Mutating a minibinder against a STAS domain-containing protein

The target is a STAS domain-containing protein from Planctomycetaceae.

Target sequence: MTVQQGGILQVYHVGPLCVAGFGGRDILDTFSVKDIRDELLELVRDHDCETLALDLTGVKLIPSGMLGLLASMRDLDIEIHLYNPSDDIRDVLEITKLNQFMQLHDVEIPY

Starting binder sequence: NPDKFYTRVLGTDFFIYLLKNGIDSDDVLKFFFKDFKKRGYDYEKVKKKLKENGVDTKKVAKYYKKYEN

A model of the two together, with the target as the first chain:
């Protein structure tokens, strides 16, 4: 079932595996991390999510508040997969050690 | 914009978390100060929050001066 939620996230799949993205838009600098958090929490709670896959295609920069949000998802016992992070985003995940808690992929997400 | 203010609080809290856990490499400090500068964060407010959370500000102050441009 394909579900659209909230207008910030583009939701491609729901269930124990939730797949969402930003539609190839470089928008993380322009939206409130609070609003993204609210959409993510609604998505994962409404569908008993065990794995969250986020498509970062087109996203060039990631704000420190968004990193804080992703780090906090560990407290929810949800496995995080990040697809197509830019080289800059990959570097930041490495220096903050967040790459130890997430799986990174350089492939097109099958929907 | 209240939403951007809230985002700044989350970024500073994450910075404090990393520093308290010894994750304070030059690259980490560079990233956070570049991000804070981009978002117009007042260094004196960041310094105050670091002190309130028991973080030694000596290393951070040294790097702030290096990246203040």
């Amino acid at each position: 079932m394909t579900v659209q939620q909230g207008g910030i996230l583009q939701v491609y799949h729901v269930g124990p595996l939730c797949v969402a993205g930003f539609g190839g838009r470089d928008i993380l600098d322009t939206f409130s991390v609070k609003d993204i958090r609210d959409e993510l929490l609604e998505l994962v709670r409404d569908h008993d999510c065990e794995t969250l896959a986020l498509d970062l295609t087109g996203v060039k920069l990631i704000p420190s508040g968004m990193l804080g949000l992703l780090a906090s998802m560990r407290d929810l016992d949800i496995e995080i997969h990040l697809y197509n992070p830019s080289d800059d985003i990959r570097d930041v995940l490495e220096i903050t050690k967040l790459n130890q808690f997430m799986q990174l992929h350089d492939v097109e997400i099958p929907y | 914009n209240p939403d951007k203010f809230y985002t700044r609080v989350l970024g500073t809290d994450f910075f404090i978390y990393l520093l308290k856990n010894g994750i304070d490499s030059d690259d980490v400090l560079k990233f956070f100060f570049k991000d804070f500068k981009k978002r117009g964060y007042d260094y004196e407010k960041v310094k105050k929050k670091l002190k309130e959370n028991g973080v030694d500000t000596k290393k951070v102050a040294k790097y702030y001066k290096k990246y203040e441009n």

All structures and changes in binding described here are computed predictions, not laboratory measurements.

The binder bearing Arg39→Tyr is predicted to engage the target more tightly than the starting design does. In the binder's second helix, Arg39 forms a salt bridge with target Asp29 and rests against target Pro63. Tyrosine gives up the bridge but keeps the proline contact, and binder Tyr17 gains a hydrogen bond to target Arg74. Aromatic rings stack well on proline, which may contribute. This design becomes the current lead.

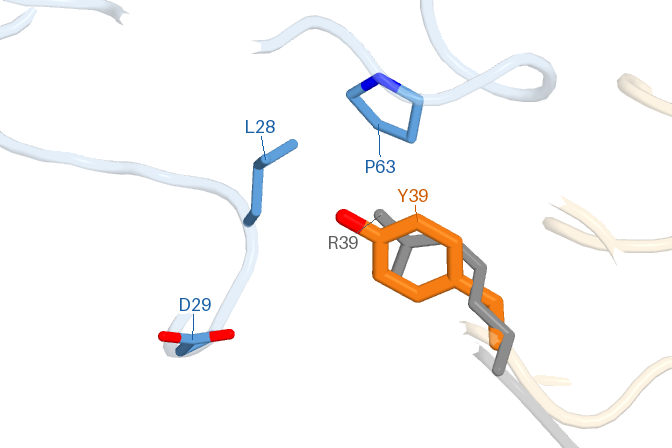
Arg39→Tyr near target Asp29 and Pro63, with the old side chain gray, the new one orange and target residues blue. Here and below, any dashes link polar atoms that lie close in one sampled model; a bond that most other predictions lack is treated as absent in the text.

Asp35→Gln sharply lowers predicted affinity. Binder Asp35, also in helix 2, lies against target Pro63 and Ser64 and hydrogen-bonds to both the backbone and side chain of that serine. With glutamine, the binder cannot be placed reliably on the target. A longer, uncharged side chain probably cannot reproduce those bonds.

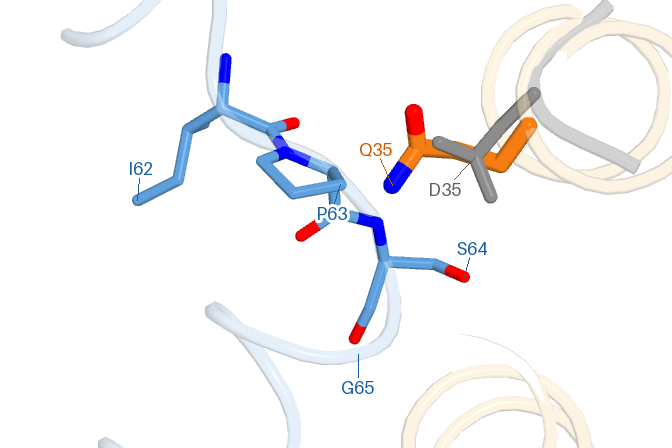
Asp35→Gln, overlaid on the earlier pose, near target Pro63 and Ser64.

The computed outcome of Thr7→Asp is an improvement. In helix 1, threonine touches only target Val33, whereas aspartate also reaches target Ser32 and hydrogen-bonds to the backbone of Val33 and Lys34. A carboxylate is a good partner for backbone NH groups, which likely explains the gain. The mutation is kept.

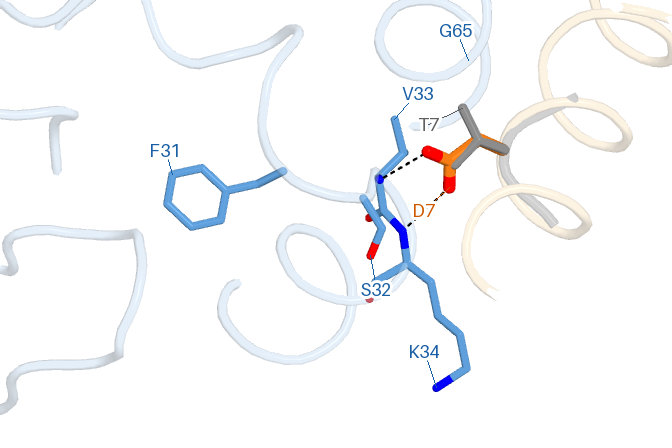
Thr7→Asp beside target Ser32, Val33 and Lys34.

In short, the prediction for Tyr39→Lys is much worse. The tyrosine lies against target Asp29 and Pro63, while the lysine variant has no dependable bound structure. A positive charge near Asp29 is apparently not enough, and the current lead keeps its tyrosine.

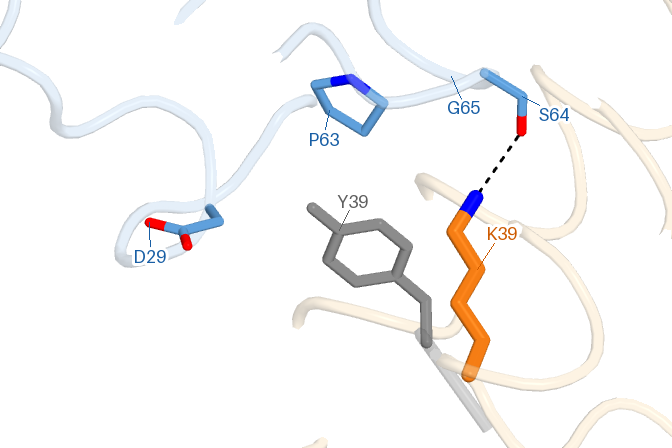
Tyr39→Lys near target Asp29 and Pro63.

Leu10→Tyr + Gly11→Asn + Asp27→Tyr is classed as strongly affinity-reducing in the prediction. In helix 1, Leu10 contacts target Gly65 and Leu69, and Gly11 grazes target Ser64 and Gly65. In helix 2, Asp27 meets target Ile95. The mutant yields no convincing complex. Larger side chains may crowd the close approach to Gly65, but no single mutation can be blamed.

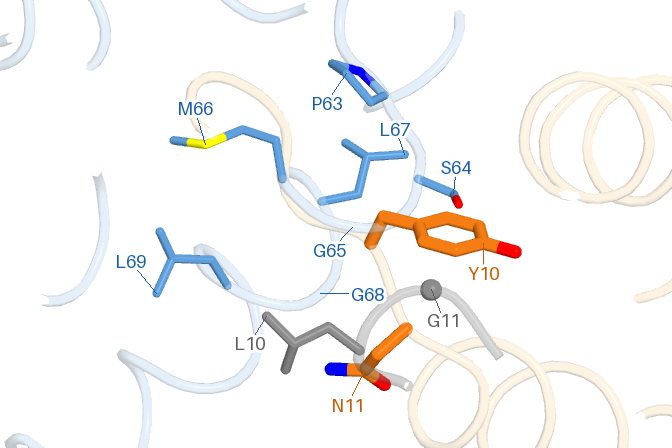
Leu10→Tyr + Gly11→Asn, overlaid on the earlier pose, near target Ser64, Gly65 and Leu69.

The binder bearing Leu18→Ala + Asp35→Lys + Phe36→Met is expected to bind far less tightly than the current lead. Beforehand, Leu18 in helix 1 touches target Thr96, while in helix 2 Asp35 bonds to target Ser64 and Phe36 brushes it. Afterward, the binder's placement is uncertain. Losing the aspartate could be enough, given the glutamine result, though the other mutations may add to the damage.

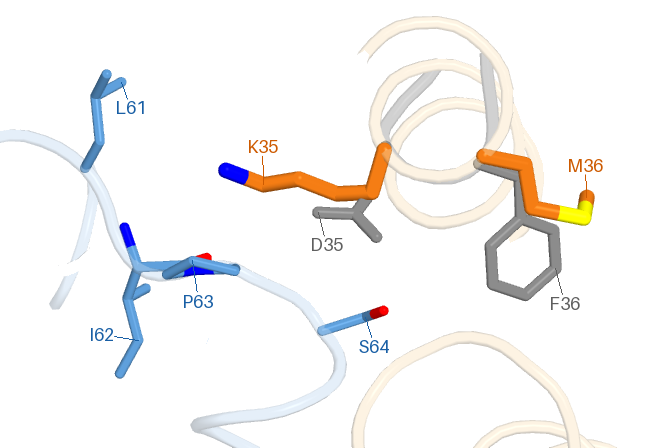
Asp35→Lys + Phe36→Met, overlaid on the earlier pose, near target Ile62, Pro63 and Ser64.

Asp35→Glu greatly lowers modelled affinity, again leaving no trustworthy bound arrangement. Glutamate keeps the charge and adds just one methylene group. The hydrogen bonds to target Ser64 therefore seem to depend on aspartate's exact reach.

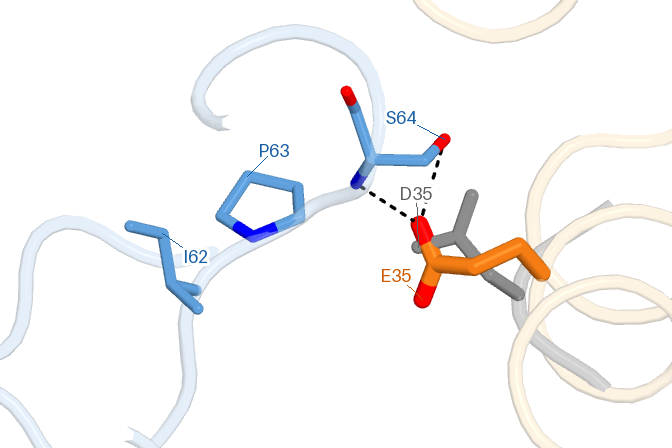
Asp35→Glu beside target Ile62, Pro63 and Ser64.

For Phe5→Glu, the predicted result is a gain in binding. Neither residue at this helix 1 position makes lasting contact with the target, so the contacts do not explain it. Glu5 joins the current lead.

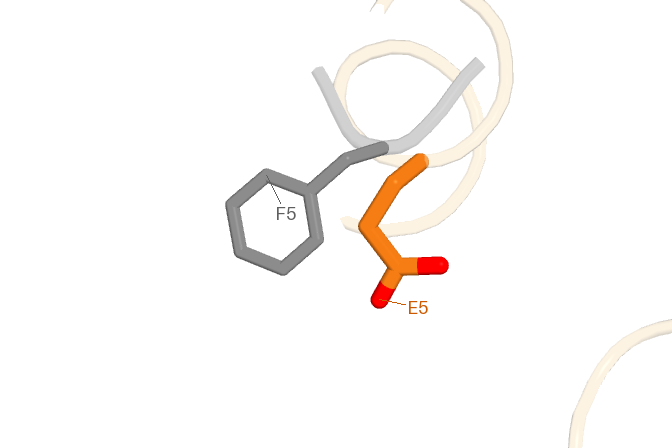
Phe5→Glu, with no target residue close enough to draw.

In a word, the prediction for Tyr41→Leu is worse. From a binder loop, Tyr41 hydrogen-bonds to target Ser64. Leucine has no hydroxyl and makes no stable contact, which may account for the loss even though binder Ile23 now touches target Thr96. Tyrosine stays.

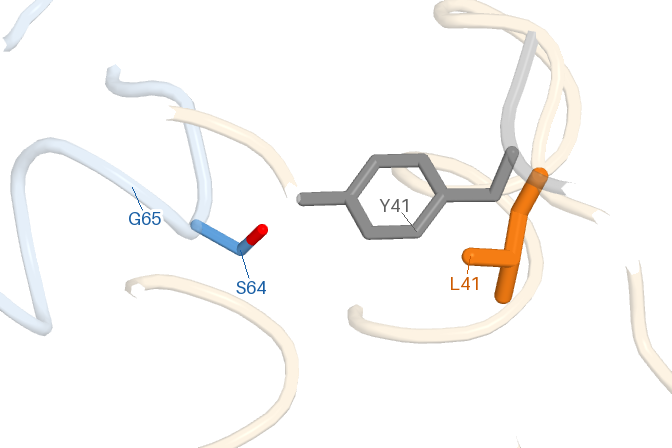
Tyr41→Leu near target Ser64 and Gly65.

Lys4→Met is classed as neutral for predicted affinity. This helix 1 lysine only skims target Asp29, Thr30 and Phe31, while methionine settles against target Ser32. The new contact appears to add little, and the mutation is not kept.

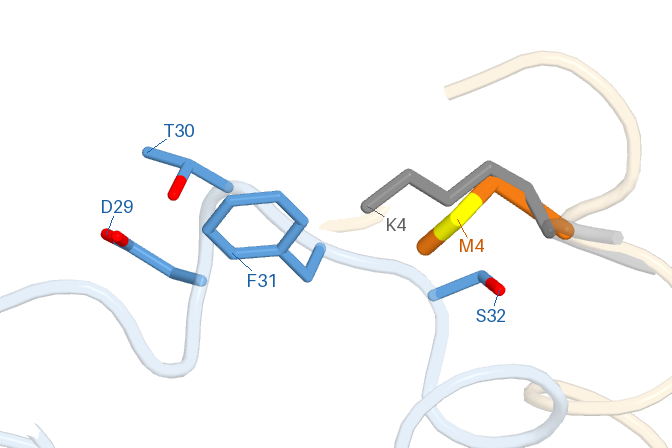
Lys4→Met near target Asp29, Thr30, Phe31 and Ser32.

The binder bearing Val9→Lys + Asp27→Lys + Tyr39→Arg is predicted to engage the target more tightly than the current lead does. Position 9 in helix 1 has no persistent target contact either way, and Lys27 leans on target Ile95 as the aspartate did. Arg39 restores the salt bridge to target Asp29 while staying on Pro63, and binder Ile23 gains contact with target Thr96. Since tyrosine earlier outperformed arginine, the lysines may be responsible, but no design isolates them. All three mutations are carried forward.

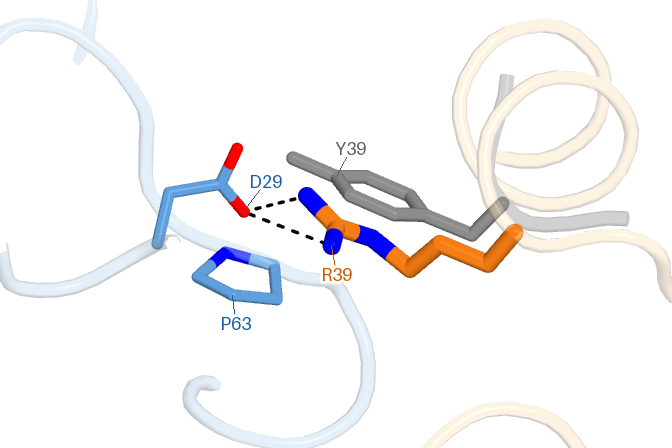
Tyr39→Arg beside target Asp29 and Pro63.

Leu10→Trp lowers computed affinity. Leucine sits on target Gly65, whereas tryptophan also spreads over target Arg37, Gly68, Leu69 and Ser72. Meanwhile binder Tyr6 loses its hydrogen bond and packing with Arg37, and binder Ile23 leaves target Thr96. The bulky ring seems to win its contacts at the expense of more useful ones, and leucine stays.

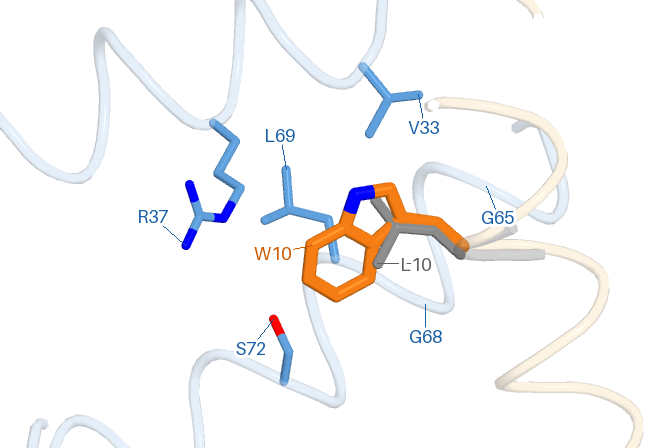
Leu10→Trp among target Arg37, Gly65, Gly68, Leu69 and Ser72.

The predicted outcome of Arg39→Asn is essentially no change. Asparagine gives up both the salt bridge to target Asp29 and the contact with target Pro63, and binder Lys38 loses its own bridge to Asp29. These charge pairs appear dispensable, perhaps because water competes for them. The current lead retains arginine.

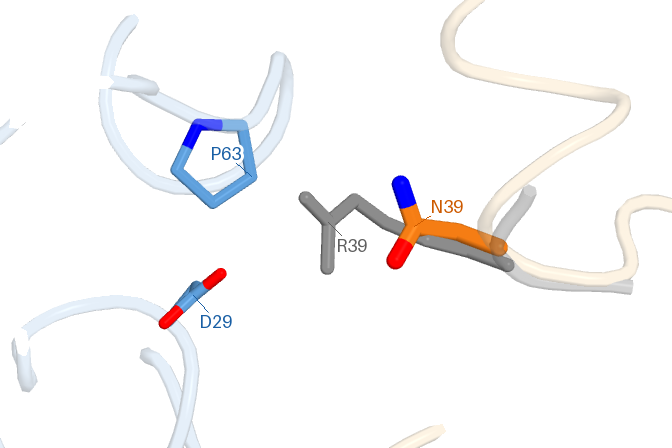
Arg39→Asn near target Asp29 and Pro63.

Put briefly, Phe14→Trp is predicted to be far worse. From helix 1, Phe14 fills a largely nonpolar patch formed by target Leu67, Gly68, Ala71, Thr96 and Leu98. Tryptophan keeps the other contacts but loses Thr96, suggesting that the larger ring fits this site poorly.

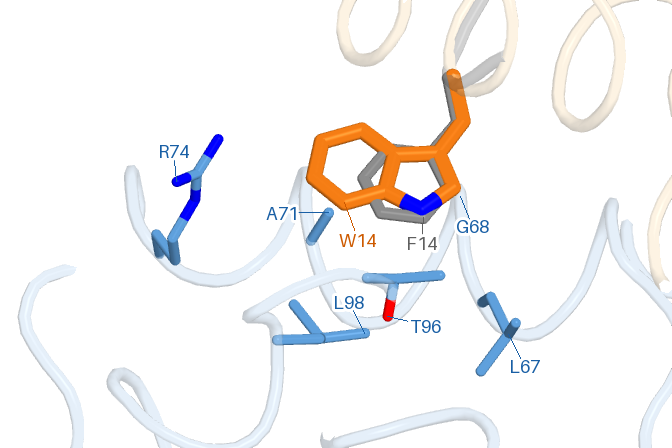
Phe14→Trp among target Leu67, Gly68, Ala71, Thr96 and Leu98.

Phe31→His falls in the affinity-neutral class, as modelled. In helix 2, phenylalanine touches target Ser64, Leu67 and Val92, and histidine keeps only Val92. Binder Phe32 gains target Thr96, while binder Lys38 and Tyr41 lose their links to target Asp29 and Ser64, respectively. The new packing may compensate, so the Tyr41 bond is not always essential. The mutation is not adopted.

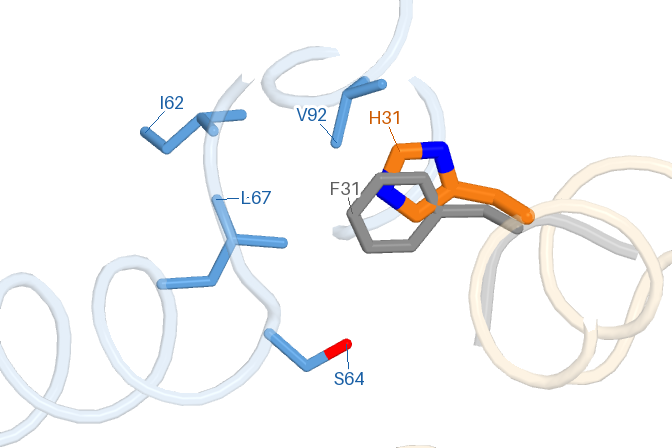
Phe31→His near target Ser64, Leu67 and Val92.

The binder bearing Asp56→Tyr is expected to hold the target more tightly than the current lead does. This loop position has no consistent target contact before or after, so the interface offers no explanation. Tyr56 is carried forward.

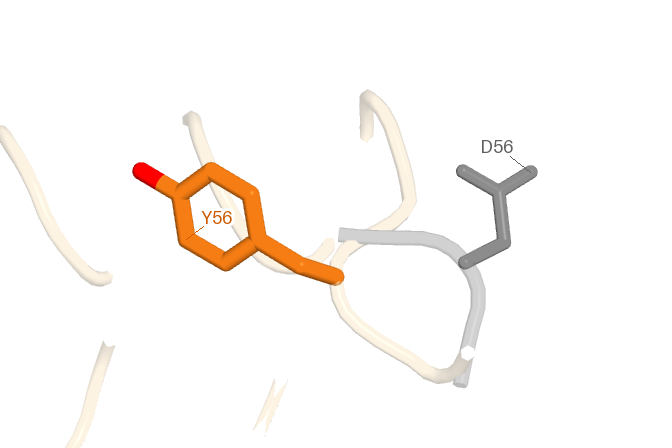
Asp56→Tyr, with no target residue near enough to show.

Phe14→Trp, now made in the binder carrying Tyr56, again lowers predicted affinity steeply. Once more the ring keeps target Leu67, Gly68, Ala71 and Leu98 but loses Thr96. The repeat supports the idea that this patch selects for shape as well as hydrophobicity.

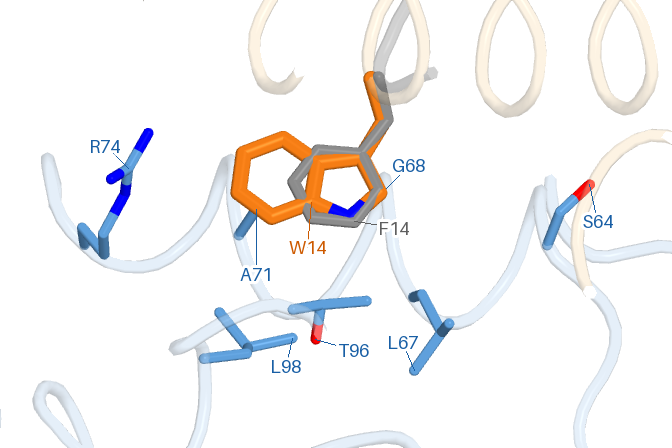
Phe14→Trp with target Ser64, Leu67, Ala71, Thr96 and Leu98.

For Asp3→Gly + Phe32→Tyr + Tyr41→Ala, the computed outcome is a large loss. In helix 1, Gly3 removes a like-charge approach to target Asp35 and only brushes target Ser32 and Lys34. In helix 2, Tyr32 keeps target Ser64 but loses Thr96, and Ala41 in the loop cannot hydrogen-bond to Ser64 as tyrosine did. Binder Leu10 and Phe14 also lose target Gly65 and Thr96, respectively. These losses plausibly outweigh any relief of repulsion, though the mutations cannot be judged separately.

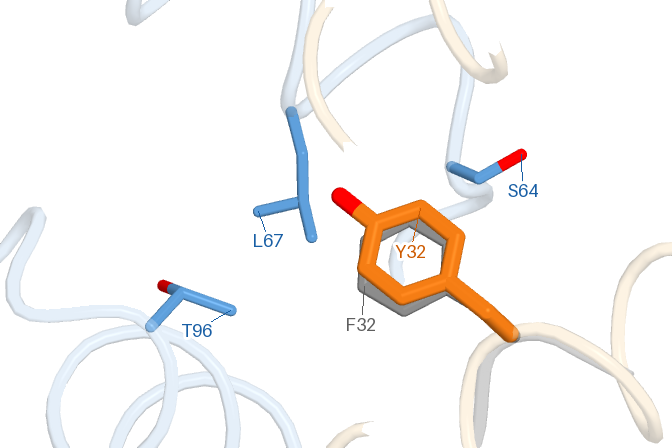
Phe32→Tyr near target Ser64, Leu67 and Thr96.

The best design overall carries Phe5→Glu + Thr7→Asp + Val9→Lys + Asp27→Lys + Asp56→Tyr, with position 39 back at arginine. It is predicted to bind far better than the starting design, and its interface is modelled with confidence.

Final binder sequence: NPDKEYDRKLGTDFFIYLLKNGIDSDKVLKFFFKDFKKRGYDYEKVKKKLKENGVYTKKVAKYYKKYEN

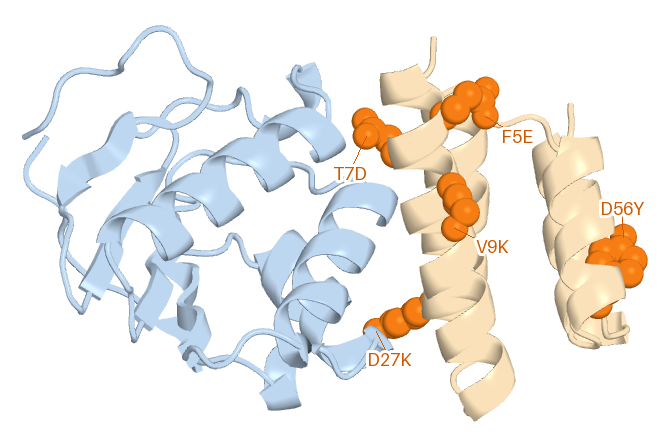
The final complex, with the target pale blue, the binder pale orange and side chains that differ from the start as orange spheres.

The predictions favor a binder with short carboxylates facing the target's backbone: Asp35 at target Ser64, and Asp7 at target Val33 and Lys34. They also favor binder Phe14 on the patch around target Leu67 and Thr96, a moderately sized Leu10 over target Gly65, and tyrosines at 6 and 41 that can hydrogen-bond to target Arg37 and Ser64. Binder Leu18, Ile23, Lys27, Val28 and Phe32 cover target Ile95 through Lys97, though none is tested alone.

There is more freedom at binder position 4, which accepts methionine, at 31, which accepts histidine, and at 39, which accepts arginine, tyrosine or asparagine but not lysine. The predictions disfavor tryptophan at 10 or 14, removing the tyrosine at 41, and replacing Asp35, even with glutamate.